# Nanobody variants against a bacterial HPr family phosphocarrier protein

The nanobody covers a mostly helical surface of its target, a bacterial HPr family phosphocarrier protein. Helical segments from early and late in the target chain form the site together with neighboring loop residues, presenting a mix of nonpolar, polar and charged side chains.

Target sequence: MDAAETTLEIKNRLGLHLRAASTLAQALRQFSSAVTLSNGAQQVNARSVTSLMMLGAGQGTKLKVRAEGSDAQEALSALKSLFESRFGEE

Starting nanobody sequence: QVQLQESGGGLVQAGGSLRLSCAASGYGFIISQMGWYRQAPGKEREFVAAISFGGSTDYADSVKGRFTISRDNAKNTVYLQMNSLKPEDTAVYYCAALTLERDILQRYWGQGTQVTVSS

Backbone model:
Amino acid sequence: MDAAETTLEIKNRLGLHLRAASTLAQALRQFSSAVTLSNGAQQVNARSVTSLMMLGAGQGTKLKVRAEGSDAQEALSALKSLFESRFGEE
Amino acid sequence: QVQLQESGGGLVQAGGSLRLSCAASGYGFIISQMGWYRQAPGKEREFVAAISFGGSTDYADSVKGRFTISRDNAKNTVYLQMNSLKPEDTAVYYCAALTLERDILQRYWGQGTQVTVSS
């Protein structure tokens, strides 16, 4: 099973709040890989908006992102671009 | 809506090089990433390379060191320099763009360009 991981930084002002978490989870509907995010203390399913919000990830937080599946590299690349775009907000 | 126009495909001998181009046009969108995928006969489409608007790049393991993706932000154009080509690289290469519209990440595809690497 293919696996990939990287570290991404929350760059938008409001962090991983409801709108950003919803955008992240929606983006993953394009991929089949399982994706988890970790702040070092907690690991959560990236497709769960509620779980994403429980990370409490504010601006500047670095998250470990792991993808497992045949499209893992593609999924991480898409998430990297979404983080870099600040989820389309300030 | 995004329209993607690819060019640069063709026939080349093993060990040779090709450069693919993909120009994006349209309105009402922000392009967060552009990239390349490929599909060989009888196989699933696979990721090749991507570059974000800010210049961050990603590559599939099978092409690292041989392919280089770059972007001309002024022209909304992405390039794929393919060196040391192998017969296994033979495929239809598709340009792709990821856009963020109203909090929805959407993916657009070009029509594809054939790359054939002969031994």
């Amino acid at each position: 099973m293919d696996a990939a991981e990287t570290t991404l930084e929350i760059k938008n002002r409001l962090g991983l709040h409801l709108r950003a978490a919803s955008t992240l989870a929606q983006a993953l509907r394009q991929f089949s890989s399982a994706v988890t995010l970790s702040n070092g203390a907690q690991q959560v399913n990236a497709r769960s908006v509620t779980s994403l919000m429980m990370l409490g990830a504010g601006q500047g937080t670095k998250l470990k992102v792991r993808a497992e599946g045949s499209d893992a590299q593609e999924a991480l690349s898409a998430l990297k671009s979404l983080f870099e775009s600040r989820f389309g907000e300030e | 809506q995004v329209q993607l126009q690819e060019s640069g495909g063709g026939l080349v001998q093993a060990g040779g090089s090709l450069r693919l181009s993909c120009a994006a046009s349209g309105y009402g969108f922000i392009i967060s990433q552009m990239g390349w995928y490929r599909q060989a006969p009888g196989k699933e489409r696979e990721f090749v390379a991507a570059i974000s608007f800010g210049g961050s790049t990603d590559y599939a393991d099978s092409v690292k060191g041989r392919f280089t993706i770059s972007r001309d932000n002024a022209k909304n154009t992405v390039y794929l320099q393919m060196n040391s080509l192998k017969p296994e690289d033979t495929a239809v290469y598709y340009c792709a763009a990821l856009t963020l519209e109203r909090d929805i990440l959407q993916r657009y595809w070009g029509q594809g360009t054939q790359v054939t690497v002969s031994s």

Every structure and binding effect described here is computed, and none is measured. Numbering runs sequentially along each chain and follows no antibody scheme.

At the start, the binder's third complementarity-determining loop, CDR3, reaches target residues including Thr23, Gln26, Ala27, Ala78, Leu82 and Phe87. CDR1 and CDR2 meet the target helix from Ser77 to Glu84, while framework residues Tyr37 and Phe47 rest against target Glu74. All mutations are in the binder. Each round is compared with the baseline, the best design up to that point.

## 1. Leu105Gln and Arg107Thr

Leu105Gln with Arg107Thr is predicted to be harmful. In the baseline, Leu105 lies against target Ala27 and hydrogen-bonds through its backbone to target Gln26 and Gln30, while Arg107 forms a salt bridge with target Glu74. The variant cannot be placed reliably, so a loss of nonpolar contact or charge pairing is only an inference.

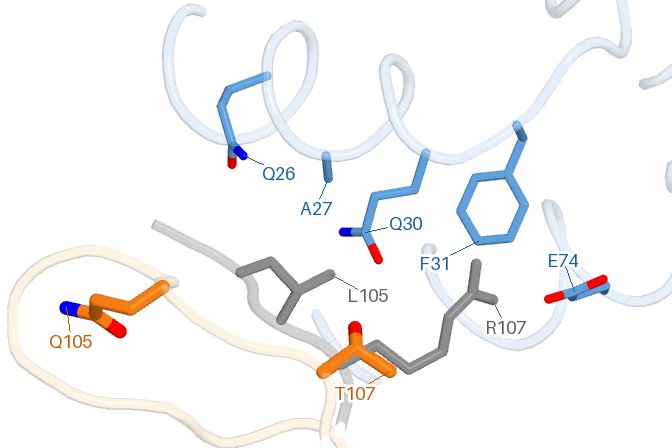
Leu105Gln and Arg107Thr are overlaid on the earlier pose near target Gln26, Ala27, Gln30 and Glu74, with old side chains gray, new ones orange and target residues blue. Here and below, any dashes link polar atoms that lie close in one sampled model; the text follows the consensus of the predictions, so the two can differ.

## 2. Asp103Gly

Asp103Gly is computed to be favorable and enters the baseline. Asp103 touches target Arg19 and forms a salt bridge with it. Glycine gives up both interactions but keeps the backbone hydrogen bond to target Thr23. The charge pair may be worth less than the backbone freedom glycine brings to the loop.

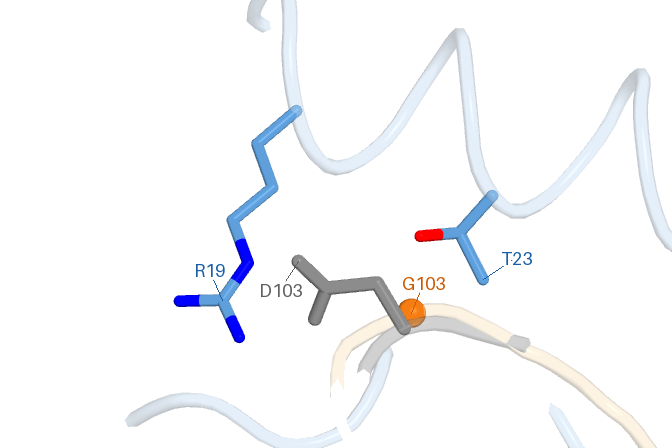
Asp103Gly is shown with target Arg19 and Thr23.

## 3. Ser52Asp and Arg107Gln

With Ser52Asp and Arg107Gln, the modelled interaction gets much weaker. Baseline Ser52 touches target Ser81 and hydrogen-bonds to target Glu84, and Arg107 contacts target Phe31 as well as Glu74. No dependable pose emerges for the variant. Aspartate could repel Glu84, and neutral glutamine cannot form a salt bridge, but the two effects are not separated.

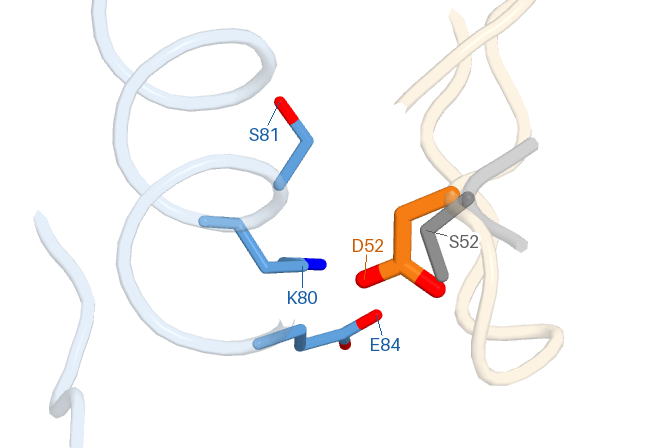
Ser52Asp is overlaid on the earlier pose beside target Lys80, Ser81 and Glu84.

## 4. Gln33Ser and Ser56Tyr

Gln33Ser plus Ser56Tyr is expected to reduce affinity sharply. In the baseline, Gln33 hydrogen-bonds to the backbone and side chain of target Ser77, and Ser56 bonds to target Glu84. The variant's placement is uncertain. Serine may be too short to replace glutamine, and tyrosine may carry its hydroxyl too far out to replace serine.

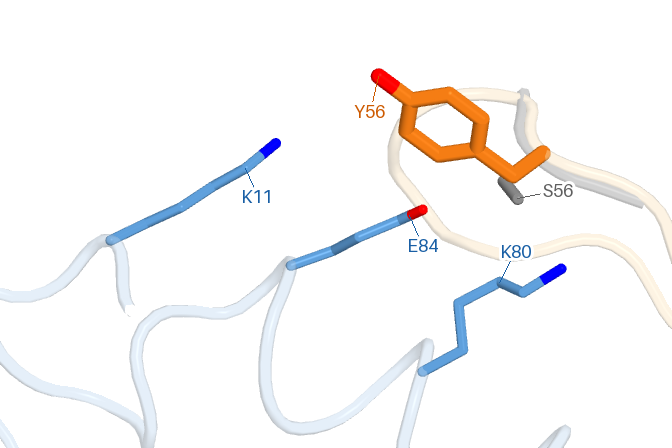
Ser56Tyr is superimposed on the earlier pose with target Lys11, Lys80 and Glu84.

## 5. Asp58Asn and Ile104His

The predicted effect of Asp58Asn with Ile104His is strongly negative. Baseline Asp58 hydrogen-bonds to target Ser77 and pairs with target Lys80, while Ile104 leans on target Gln26. The new contacts cannot be assigned with confidence. Removing the charge opposite Lys80 is a plausible cost, although the more polar histidine may also contribute.

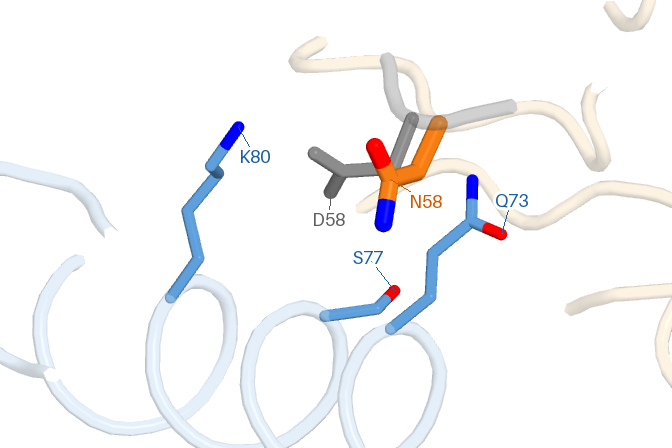
Asp58Asn appears beside target Gln73, Ser77 and Lys80.

## 6. Leu100Ile and Arg107Lys

Leu100Ile and Arg107Lys together are computed to be unfavorable. Leu100 sits against target Leu82 and Phe87 in the baseline, and Arg107 meets target Phe31 and Glu74. The variant has no trustworthy binding geometry. Because both mutations preserve chemical class, side-chain shape probably matters in at least one of these positions.

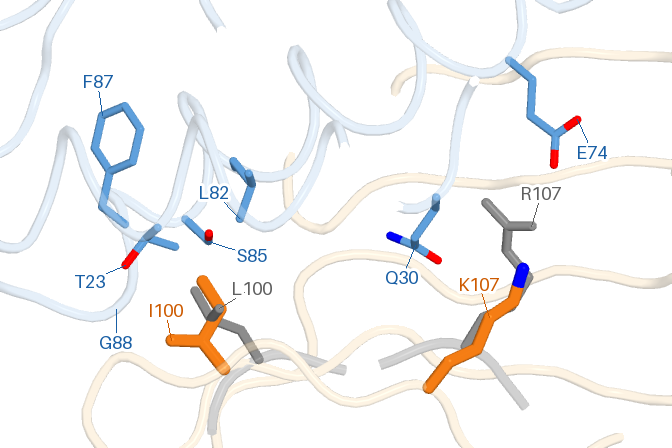
Leu100Ile and Arg107Lys are shown with target residues including Glu74, Leu82 and Phe87.

## 7. Ser56Asp and Leu100Tyr

Combining Ser56Asp with Leu100Tyr is predicted to be very harmful. An acid replaces the hydroxyl that bonds to target Glu84, and a large polar ring replaces the leucine on target Leu82 and Phe87. Repulsion and crowding are reasonable suspects, but the modelled complex is too uncertain to show either.

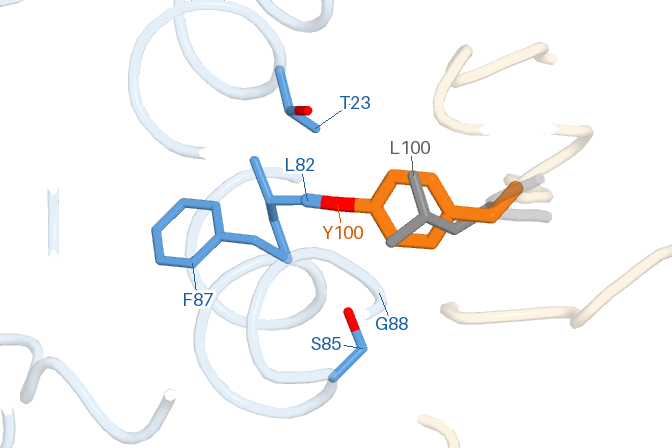
Leu100Tyr is drawn among target Thr23, Leu82, Ser85, Phe87 and Gly88.

## 8. Ser56Asp and Leu98Gly

The modelled interaction gets far weaker with Ser56Asp and Leu98Gly. Glycine removes the side chain that covers target Ala78, and aspartate again replaces a hydrogen-bond partner of target Glu84. The variant's pose is unresolved. Ser56Asp now appears in two large declines, which suggests a charge mismatch, though neither round isolates it.

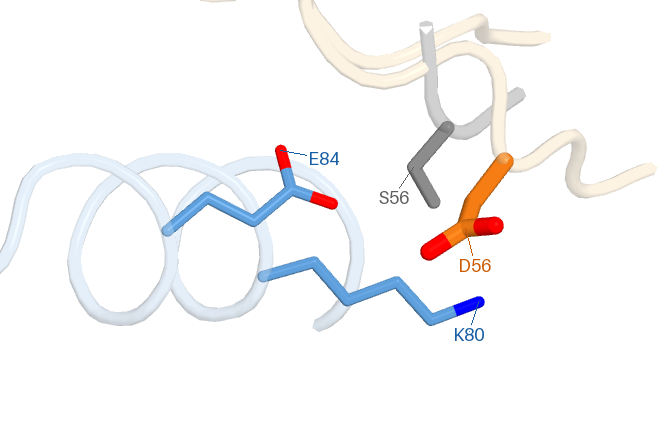
Ser56Asp is shown near target Lys80 and Glu84.

## 9. Gly103Met

Gly103Met is expected to reduce affinity, so glycine stays. Methionine gains contact with target Arg19 but loses the backbone hydrogen bond to target Thr23. Both aspartate and methionine reach Arg19 and both rank below glycine, suggesting that the loop sits better without a side chain here.

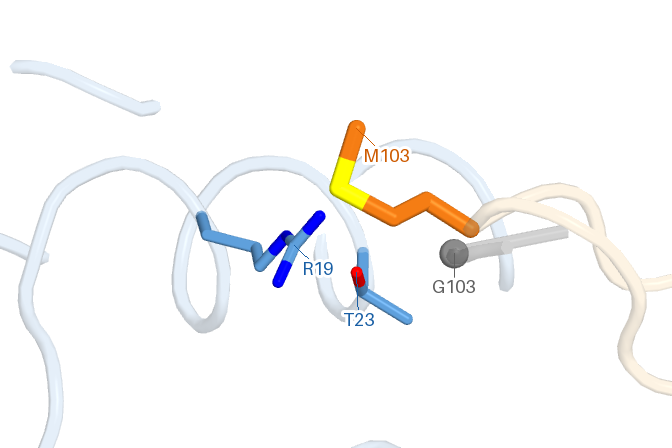
Gly103Met appears with target Arg19 and Thr23.

## 10. Ser32Ile and Gln106Ser

For Ser32Ile with Gln106Ser, the predicted effect is strongly positive, and both join the baseline. Ser32 only grazes target Ser81 and Ser85, whereas isoleucine settles against both and against target Leu82. Binder position 106 goes from no lasting contact to a faint one with target Gln30. Elsewhere, Gln33 gains a hydrogen bond to target Ser81, and Arg107 gains one to the backbone of target Gln30.

Added nonpolar contact with Leu82, which binder Leu100 also touches, is the likeliest explanation, but neither mutation is tested alone.

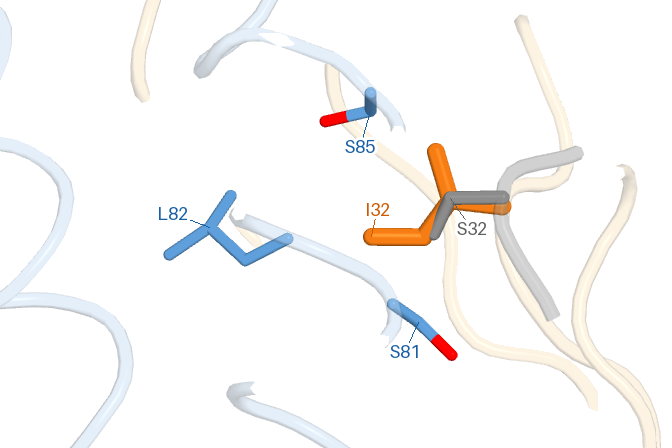
Ser32Ile is shown with target Ser81, Leu82 and Ser85.

## 11. Glu101Arg

Glu101Arg is predicted to be harmless but brings no gain, and it is not kept. Neither side chain makes persistent contact with the target, which probably explains why even a charge reversal is tolerated.

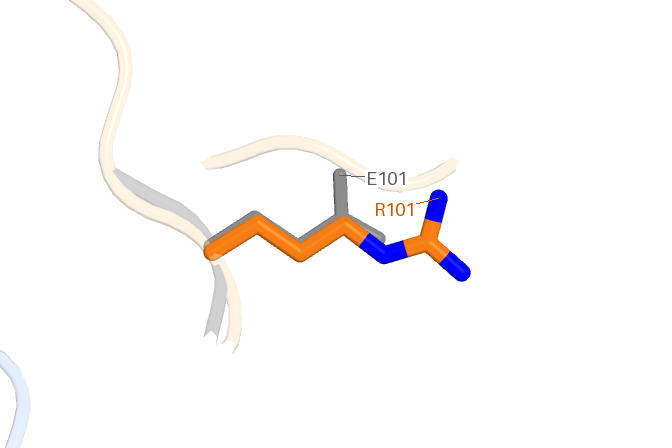
Glu101Arg is shown with no target residue close enough to draw.

## 12. Gly54Ile and Tyr59Val

Gly54Ile and Tyr59Val leave the modelled interaction about the same, and the baseline stands. Isoleucine makes fuller contact with target Glu84 than glycine does. Meanwhile, binder position 59 loses its backbone hydrogen bond to target Gln73, and Ser52 no longer rests on target Ser81. These changes may offset one another, or each may matter little.

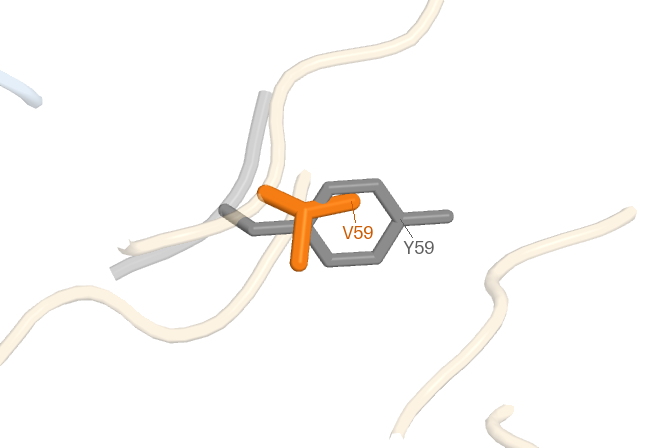
Tyr59Val is shown without target residues, none being near enough to draw.

## 13. Ile32Thr and Leu98Val

Ile32Thr with Leu98Val is computed to be highly unfavorable. Threonine keeps contact with target Ser85 but loses Ser81 and Leu82, and valine no longer reaches target Ala78. Binder Leu100 also leaves target Leu82, while Phe47 and Ile104 lose contact with target Gln73 and Gln26, respectively.

New contacts do not compensate: Leu100 and Leu105 meet target Thr23, and the Gly103 backbone bonds to target Gln26. The smaller side chains may let CDR3 shift away from the nonpolar patch.

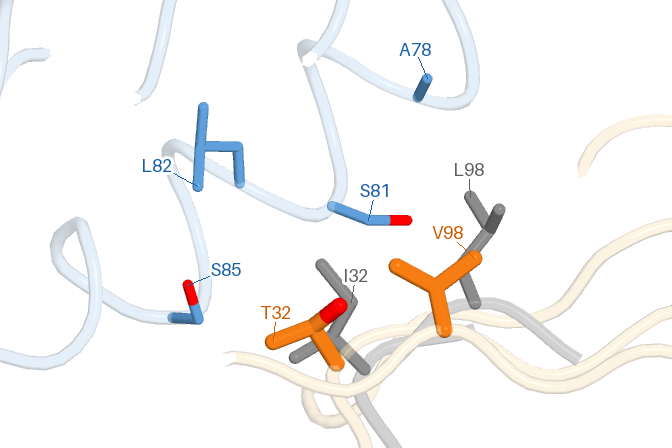
Ile32Thr and Leu98Val are drawn with target Ala78, Ser81, Leu82 and Ser85.

## 14. Asp58Trp and Leu100Val

Asp58Trp and Leu100Val are expected to reduce affinity greatly. Tryptophan lies against target Ser77 and Lys80 without the aspartate's hydrogen bond or salt bridge. Valine only brushes the region around target Leu82 and Phe87. Arg107 gains a hydrogen bond to target Gln30, but Phe47 and Tyr59 lose their interactions with target Gln73, as does Ile104 with target Gln26. Lost polar pairing and looser packing could both contribute.

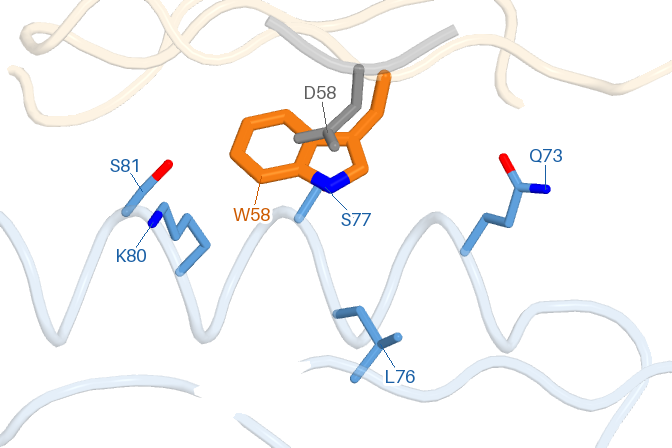
Asp58Trp appears among target Gln73, Leu76, Ser77, Lys80 and Ser81.

## 15. Leu100Phe and Leu105Ile

With Leu100Phe and Leu105Ile, the predicted effect is negative. Phenylalanine keeps target Phe87 and adds Thr23 and Gly88, but loses Leu82. Ile105 retains the leucine's contacts. Target Glu74 loses both its hydrogen bond from binder Tyr37 and its salt bridge with Arg107, perhaps because the altered shapes change how the nanobody is seated.

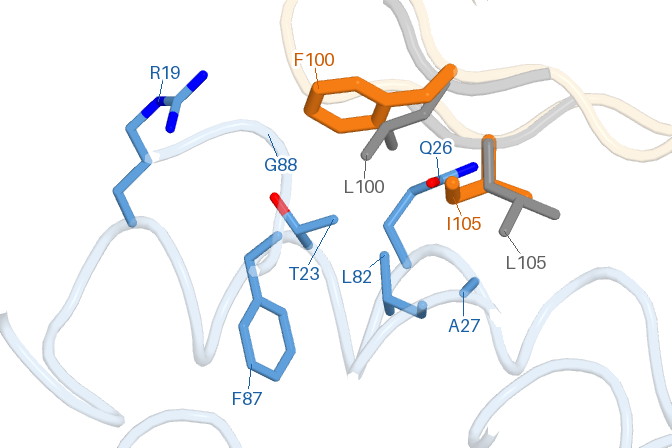
Leu100Phe and Leu105Ile are shown with target residues including Thr23, Ala27, Leu82 and Phe87.

## 16. Gly28Thr and Ile30Ser

Gly28Thr with Ile30Ser is predicted to be helpful, and both are carried forward. Neither CDR1 position holds a stable contact with the target before or after mutation, so the contacts do not explain the gain.

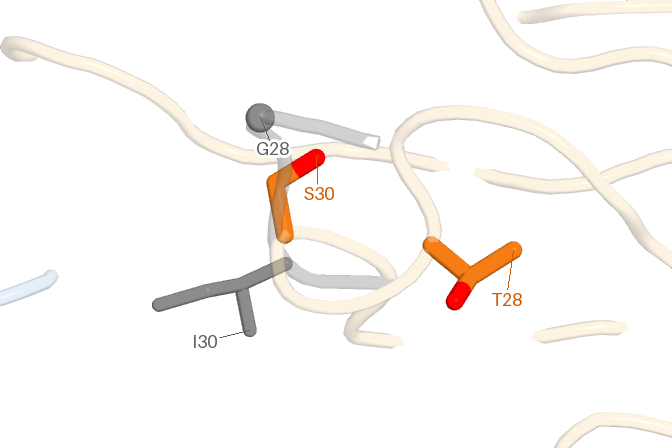
Gly28Thr and Ile30Ser are shown with the old binder overlaid on the new pose and no target residue close enough to draw.

## 17. Gln33Ser

Gln33Ser alone makes the modelled interaction weaker. Glutamine hydrogen-bonds to target Ser77 and Ser81, whereas serine keeps only a marginal contact with Ser81. The position appears to need glutamine's reach as well as its polarity. This mutation may therefore account for part of the decline in round 4, although the baseline there differs.

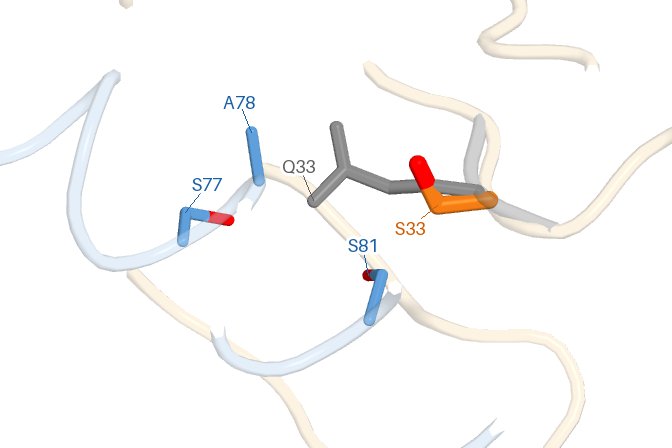
Gln33Ser is drawn beside target Ser77, Ala78 and Ser81.

## 18. Leu98Tyr

Leu98Tyr is computed to be roughly neutral, and leucine stays. Tyrosine keeps the contact with target Ala78 and adds one with target Phe31. The position seems to have room for a ring without benefiting from it.

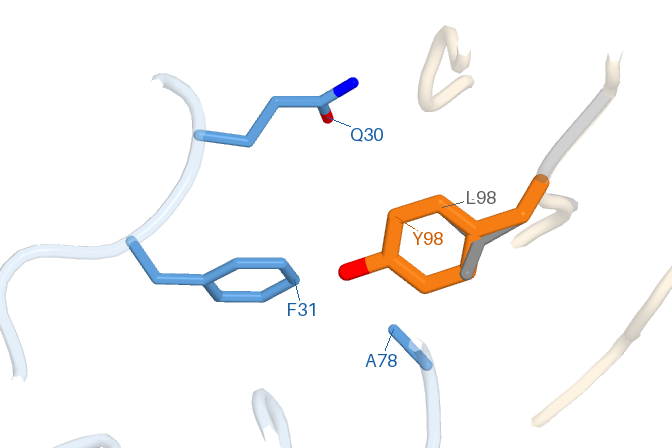
Leu98Tyr appears with target Gln30, Phe31 and Ala78.

## 19. Ile32Lys and Ile104Gln

Together, Ile32Lys and Ile104Gln are predicted to be harmful. Lysine keeps target Ser85 but loses Ser81 and Leu82, while Gln104 still rests on target Gln26. Binder Gln33 and Ser52 lose their packing against target Ser81, and target Glu84 trades its hydrogen bond with Ser56 for one with the Gly54 backbone. As in round 13, a polar residue at position 32 plausibly covers Leu82 poorly, although its effect is not isolated.

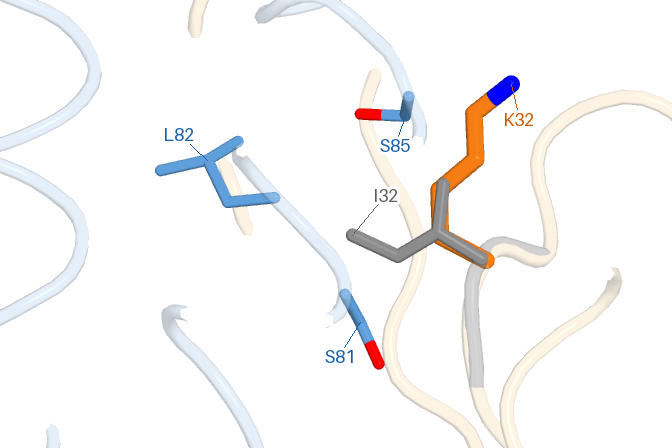
Ile32Lys is shown with target Ser81, Leu82 and Ser85.

## Overall best design

The design from round 16 ranks highest and is predicted to bind far better than the start. It carries Gly28Thr, Ile30Ser, Ser32Ile, Asp103Gly and Gln106Ser, and its interface is modelled with confidence.

Final nanobody sequence: QVQLQESGGGLVQAGGSLRLSCAASGYTFSIIQMGWYRQAPGKEREFVAAISFGGSTDYADSVKGRFTISRDNAKNTVYLQMNSLKPEDTAVYYCAALTLERGILSRYWGQGTQVTVSS

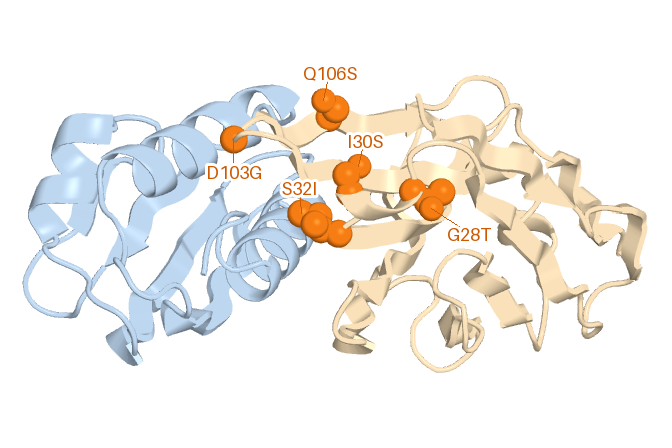
The whole final complex is shown with the target pale blue, the binder pale orange and side chains that differ from the start as orange spheres.

## What this target wants from a binder

The predictions favor aliphatic side chains over the target's nonpolar surface: Ile32 and Leu100 on target Leu82, with Leu100 also on Phe87, Leu98 on target Ala78, and Leu105 on target Ala27. Every variant replacing Leu100 ranks lower, though each carries a second mutation. Position 98 also accepts tyrosine.

Around this patch, they favor polar groups of suitable length and charge. Gln33 reaches target Ser77 and Ser81, and the small hydroxyl side chains of Ser52 and Ser56 bond to target Glu84. Asp58 pairs with target Lys80, while Arg107 and Tyr37 engage target Glu74. The Leu105 backbone bonds to target Gln26 and Gln30, and nearby position 103 does best with glycine among the residues tried.

Single mutations argue against shortening Gln33 to serine or placing aspartate or methionine at binder position 103. Paired mutations argue, less directly, against acids facing target Glu84, polar residues at binder position 32, smaller residues at 98, and loss of charge at 58 or 107. Extra contact with target Arg19 or Phe31 brings no predicted gain in these variants, so the predictions favor keeping Leu82 covered and the surrounding polar pairs intact.